The target is a bacterial transcriptional regulator of the ArsR family, possibly a single domain of the full protein. Its binding site was largely helical, with nonpolar side chains bordered by charged ones.

Target sequence: MNDQCCQIFHALGDKTRLKILELLKEKEICVTDICTHFDMTQPSISHHLDILKRAGLVSSEKRGREVYYTFKKDILVECCGKQFSVFDLALKPK

Starting minibinder, 65 residues: PSLEDMKNMIMGLTIVAAGGKEEAYKKVERLLKENKNNPERLVKIFKKVLEAAKEDDPEKILAIQ

In silico complex, binder last:
């Protein structure tokens, strides 16, 4: 439980990964198309995608010669909802 | 769960809620900078951004005071 949410929080702590998620918000995209939005190499983008995938924030699917990525928005919202209750309780005086 | 964790979660939820609205992103970034050491305020921001993400409504972010 705590492990996956910790991985999620760390994965969200990078501007490149946040931009990748923004690109994936509307549609699933393959690595090649993701790379067109950055001045970065494909291995560097793939590294960021691996971090997101291990955190559970994205999933991948092989389609022909390409691997497509999908943003798991429900996972993020669910984890954050649970963690909001933790933060809210921690700040109460009693 | 640290203040940095909370800020990261707020930014991730903003991506879900903002739907490409740059104004919403910039507003959240400013709110996080202005309140970086104010956990009570950050929790209130967190709640509003979480609601916006659940409703897919970036206007709720723009309305944050």

The binder faced the site mainly through helices 1 and 3. Each round mutated the parent sequence, meaning the best design up to then. All structures, gains, losses and ties described here were computed rather than measured.

## Round 1

As a variant of the parent sequence, Pro1Val/Val43Ala/Ala53Leu was predicted to be a weaker binder. In helix 3, Val43 had rested against target Phe84, Phe87, Asp88 and Leu91, whereas alanine reached only Phe87. The binder's Val1, Met9 and Phe46 also fell away from that ring, probably outweighing Leu53's closer contact with target Val77.

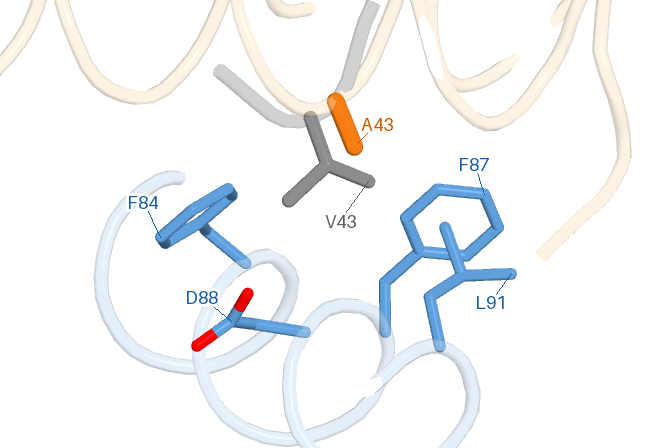
Val43Ala beside target Phe84, Phe87, Asp88 and Leu91, with the old side chain gray, the new one orange and target residues blue. The close-ups each come from a single predicted structure, whose polar contacts are dashed; the text follows the consensus of the predictions, so the two can differ.

## Round 2

Where Pro39Ala/Phe46Gln/Lys47Arg was made, modelled affinity slipped. In helix 3, Gln46 hydrogen-bonded to the backbone of target Cys80 but left Phe87, seemingly a poor trade for an aromatic ring. Ala39 only grazed target Leu91, while Arg47 stayed on target Phe84.

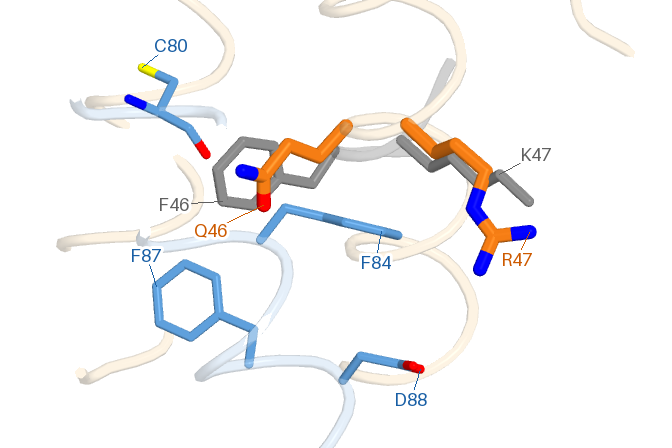
Phe46Gln and Lys47Arg with target Cys80, Phe84, Phe87 and Asp88.

## Round 3

The computed affinity of Met11Lys/Val16Ala/Lys47Glu came out about even with the parent's, and the parent was retained. In helix 1, Lys11 moved onto target Leu18, and Ala16 preserved valine's contacts with target Lys25, Phe71 and Lys73. Glu47 still lay against target Phe84, suggesting that this contact depended little on charge.

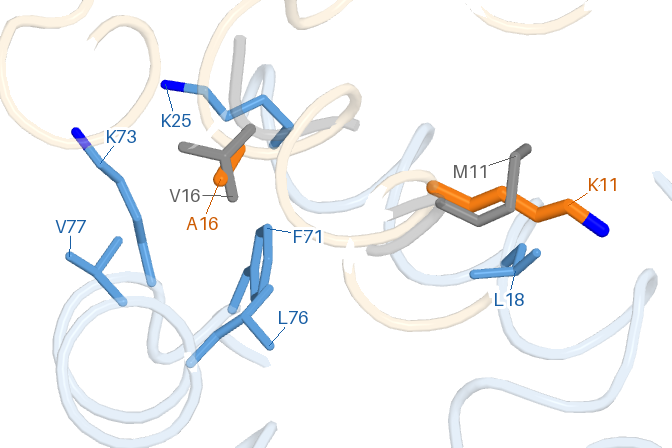
Val16Ala and Met11Lys with target Leu18, Lys25, Phe71 and Lys73.

## Round 4

Pro1Ile/Gly19Ile/Lys54Leu was predicted to reduce affinity relative to the parent. N-terminal Ile1 added target Gln83, loop residue Ile19 settled against target Lys25 and Glu26, and Leu54 kept target Val77. Binder Asp56 lost its salt bridge to target Lys25, but the contacts gave no clear explanation.

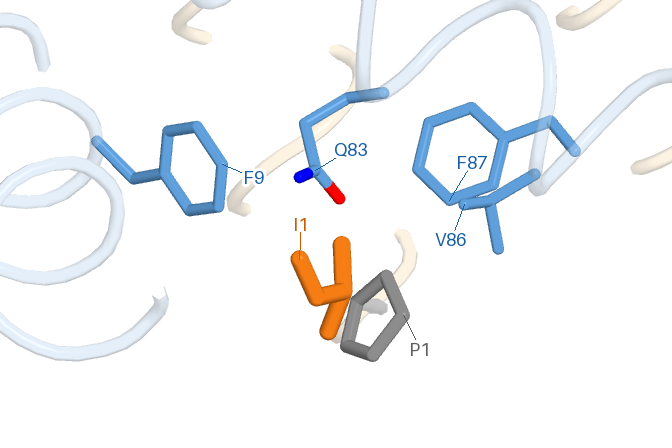
Pro1Ile with target Phe9, Gln83, Val86 and Phe87.

## Round 5

As a variant of the parent, Met11Arg/Lys26Gln/Val43Leu was predicted to be a stronger binder. Leu43 touched the same four target residues as valine and may have filled the space better. Arg11 lay against target Leu18, which methionine had only brushed, and Gln26 made no lasting contact. The gain could not be assigned to one mutation, and came despite losing binder Asp56's salt bridge and binder Asn8's hydrogen bond. This became the parent sequence.

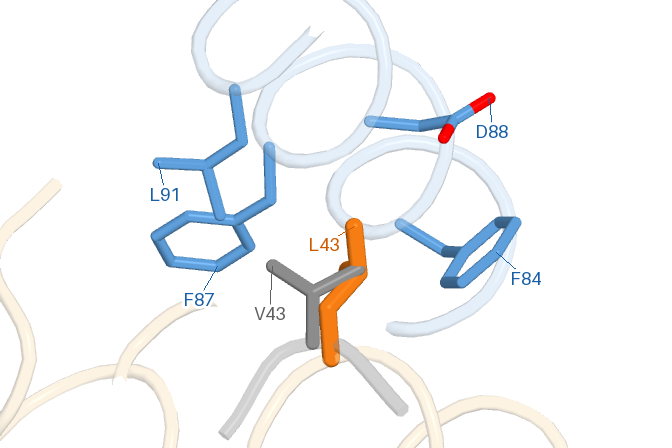
Val43Leu with target Phe84, Phe87, Asp88 and Leu91.

## Round 6

With Asn8Tyr/Gly12Val/Tyr25Leu, expected affinity dropped. Tyr8 hydrogen-bonded to the target backbone at Leu12 and Gly13, and Val12 met target Leu12 and Leu76, while Leu25 in helix 2 drew back from target Glu22. Binder Met9, Arg11 and Ile15 each lost a contact, so the added bulk may have displaced helix 1.

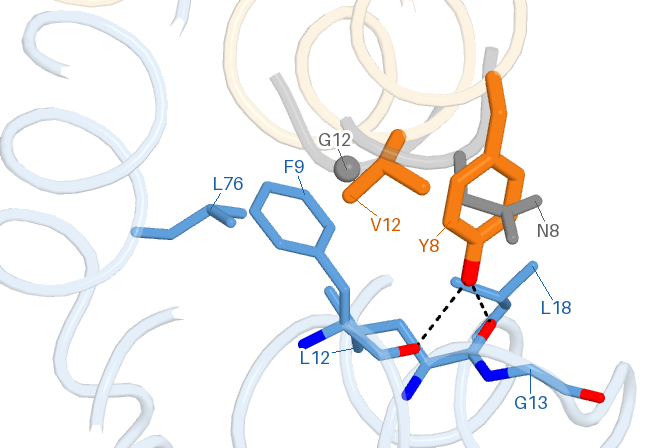
Asn8Tyr and Gly12Val with target Phe9, Leu12, Gly13 and Leu76.

## Round 7

The modelled affinity of Met9Ile/Ile15Tyr/Leu50Lys came out far behind the parent's. Binder Met9 had spanned target Phe9, Cys80, Gln83 and Phe87, but the shorter isoleucine missed Phe87. Tyr15 lost target Leu21, and Lys50 in helix 3 lost target Gly81 while bringing charge to a nonpolar surface. New polar contacts elsewhere apparently could not compensate.

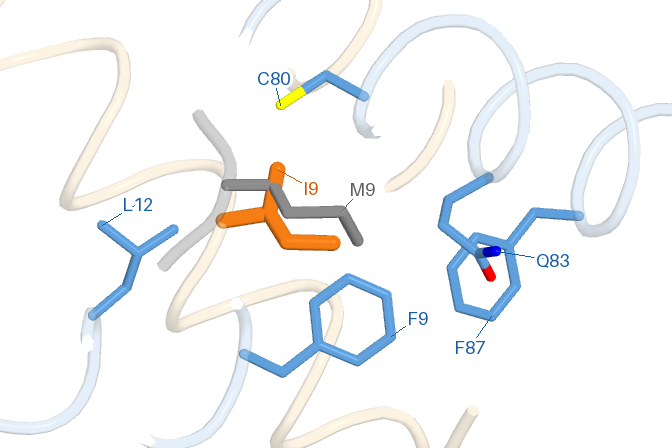
Met9Ile with target Phe9, Cys80, Gln83 and Phe87.

## Round 8

Compared with the parent, Asp5Gly/Leu43Tyr/Lys54Gln was predicted to lower affinity. Tyr43 kept target Phe87 and Leu91 but lost Phe84 and Asp88, perhaps fitting less snugly than leucine. Gly5 and Gln54 largely gave up target Phe9 and Val77, respectively, thinning the contacts of both helices.

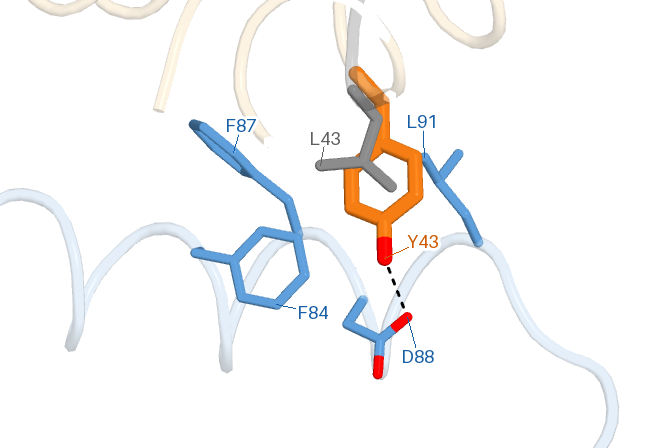
Leu43Tyr with target Phe84, Phe87, Asp88 and Leu91.

## Round 9

Met9Lys/Tyr25Gly/Leu50Phe was expected to be a much weaker binder than the parent. Of methionine's four target partners, Lys9 retained only Cys80, and its charge probably suited the aromatic surroundings poorly. Gly25 left target Glu22. Phe50 added target Val77, but binder Lys54 lost that residue and binder Leu43 lost target Phe84.

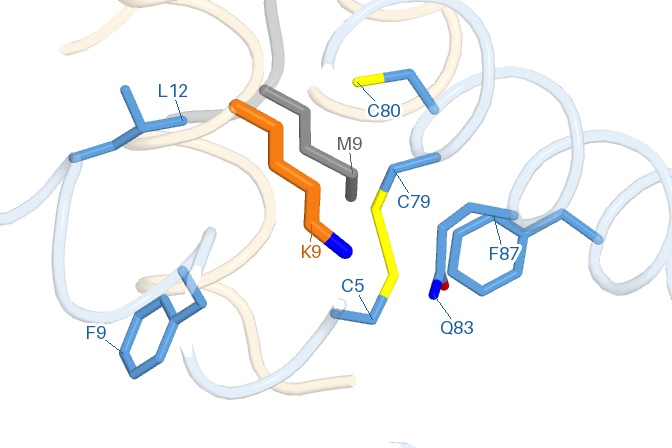
Met9Lys with target Phe9, Cys80, Gln83 and Phe87.

## Round 10

Where Leu43Phe/Leu50Ala/Ala53Leu was introduced, computed affinity fell. Phe43 preserved leucine's partners, and Leu53 hardly reached target Val77. The likelier cost was Ala50, which was too short to cover target Cys80, Gly81 and Phe84 as leucine had.

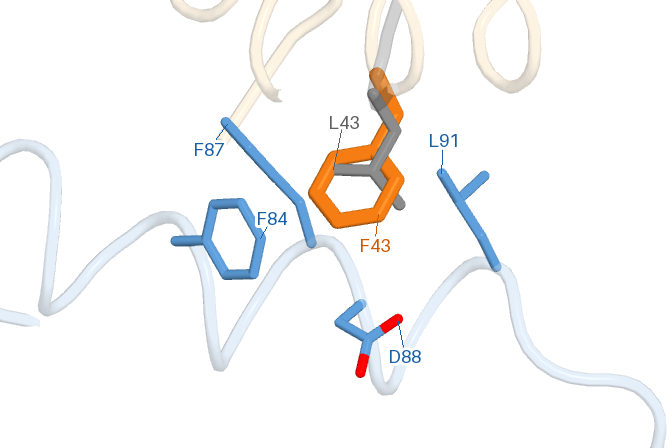
Leu43Phe with target Phe84, Phe87, Asp88 and Leu91.

## Round 11

The predicted affinity of Asn8Asp/Leu13Pro/Phe46Tyr came out far below the parent's. The complex could not be modelled reliably, leaving the new contacts unknown. Proline may have disrupted helix 1 where Leu13 had met target Val77 and Cys80, although the other mutations could have contributed.

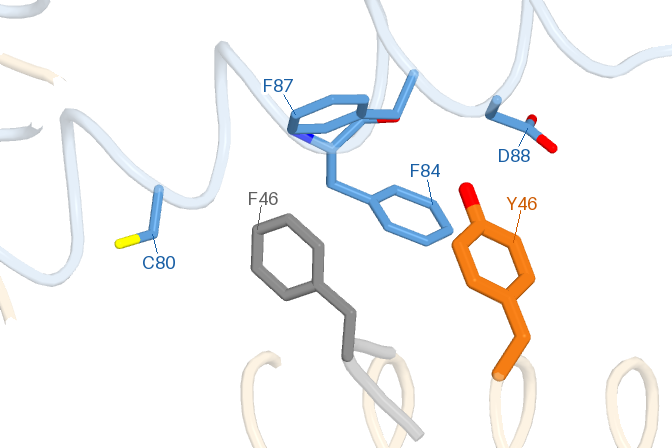
Phe46Tyr laid onto the earlier design's pose, with target Cys80, Phe84, Phe87 and Asp88.

## Round 12

Gly12Ala/Tyr25Thr/Asp56Glu was predicted to enhance affinity over the parent. Ala12 nestled against target Leu12 and Leu76, as valine had, but with less bulk and a greater preference for helices. Unlike the shorter aspartate in the parent, loop residue Glu56 formed salt bridges with target Lys25 and Lys73. Thr25 gave up target Glu22. Either Ala12 or Glu56 could have helped, and all three mutations were carried forward.

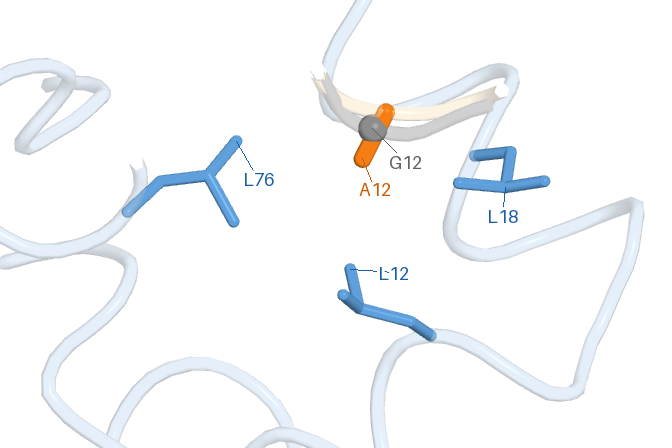
Gly12Ala with target Leu12, Leu18 and Leu76.

## Round 13

As a variant of the new parent, Gly20Asn/Ala53Asn/Glu56Tyr was a weaker binder in the model. Uncharged Tyr56 lost both salt bridges, a plausible cause. Asn53 gained target Val77 as binder Lys54 lost it, and loop residue Asn20 merely skimmed target Glu26.

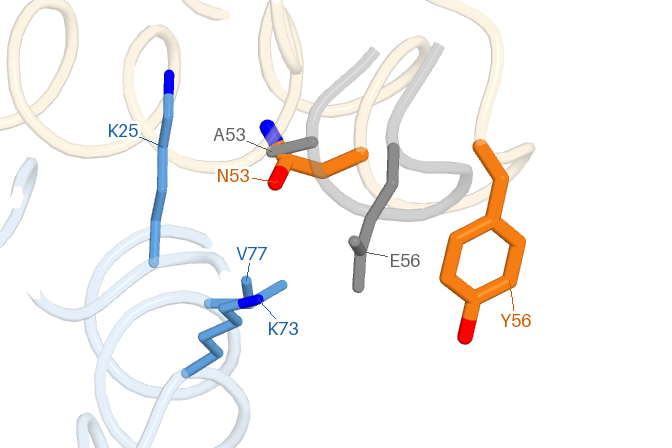
Glu56Tyr and Ala53Asn with target Lys25, Lys73 and Val77.

## Round 14

With Asp5Asn/Gly19Lys/Lys36Glu, predicted affinity was roughly preserved, and the parent stayed. Asn5 lay against target Phe9 like the similarly shaped aspartate. Loop residues Lys19 and Glu36 had little or no target contact, which may explain why their charges were tolerated.

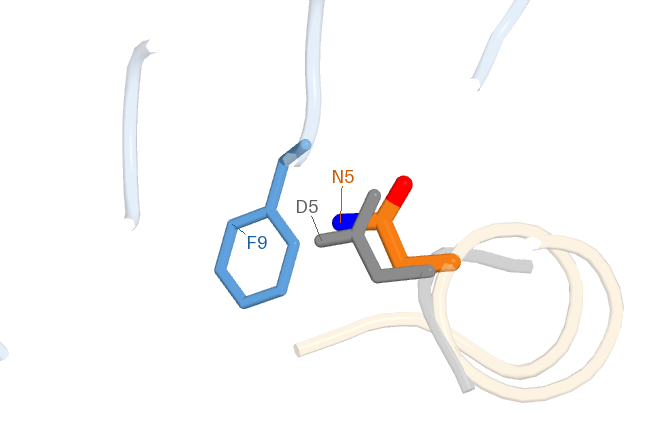
Asp5Asn with target Phe9.

## Round 15

The expected affinity of Met9Phe/Leu13Ile/Lys47Phe trailed the parent's by a wide margin. The ring at binder position 9 gained target Ile8, Leu12 and Cys79 but lost Phe87. Ile13 added target Leu76, and Phe47 kept target Phe84. The broader contact did not explain the decline, though a rigid ring may have fitted worse than flexible methionine.

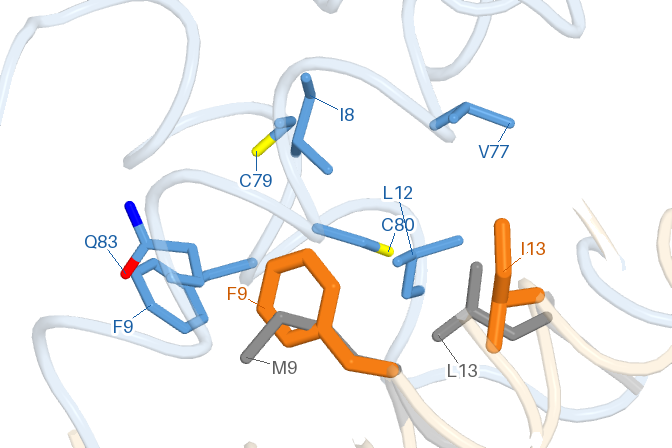
Met9Phe and Leu13Ile with target Ile8, Phe9, Leu12, Val77, Cys79, Cys80 and Gln83.

## Round 16

Leu43Arg/Lys47Arg/Ala53Leu was predicted to reduce affinity sharply against the parent. Arg43 held only target Phe87, its charged tip probably ill suited to this mostly nonpolar patch. Arg47 kept target Phe84 and Leu53 gained target Val77, but binder Met9, Leu13 and Leu50 each lost a contact.

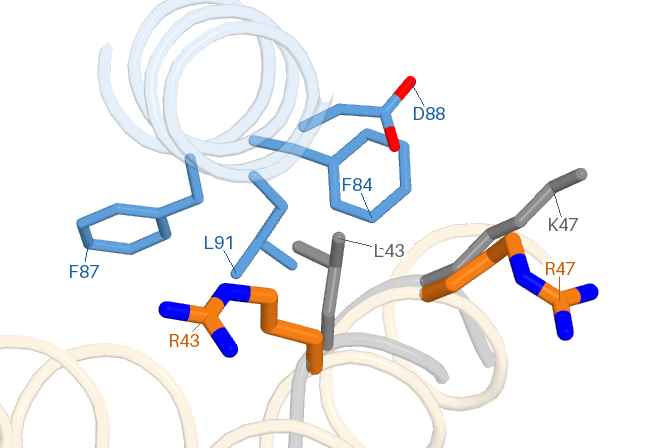
Leu43Arg and Lys47Arg with target Phe84, Phe87, Asp88 and Leu91.

## What the predictions favored

The best design came from round 12 and carried Met11Arg/Gly12Ala/Tyr25Thr/Lys26Gln/Val43Leu/Asp56Glu. It was predicted to bind far better than the starting design, with a confidently modelled interface.

Final sequence: PSLEDMKNMIRALTIVAAGGKEEATQKVERLLKENKNNPERLLKIFKKVLEAAKEEDPEKILAIQ

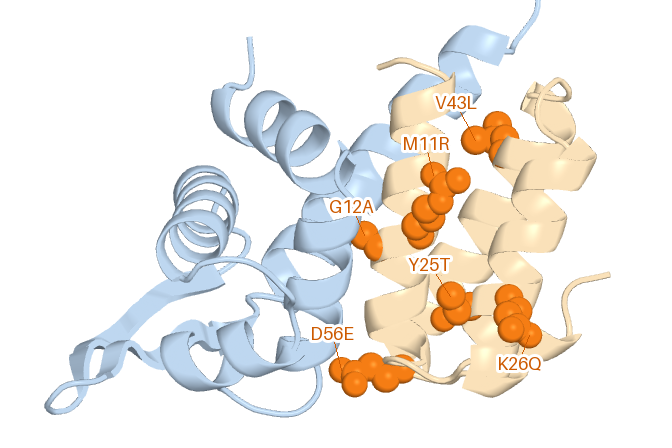
The final complex, with the target pale blue, the binder pale orange and side chains differing from the start as orange spheres.

Because mutations came in threes, preferences at single positions remained inferences. The predictions favored nonpolar coverage of target Phe9, Val77, Cys80, Phe84 and Phe87, supplied by the binder's flexible Met9, aromatic Phe46 and leucines at 13, 43 and 50. They also favored a small alanine at binder position 12 against target Leu12 and Leu76, Ile15 and a long side chain at 11 against target Leu18, and Glu56 reaching target Lys25 and Lys73. Binder positions 5 and 47 appeared to tolerate changes in charge.

The predictions argued against positive charge at binder positions 9, 43 and 50, trimming 43 or 50 to alanine, and proline within helix 1. Every variant replacing Met9 fared far worse, and extra bulk or hydrogen bonds did not reliably make up for lost nonpolar fit.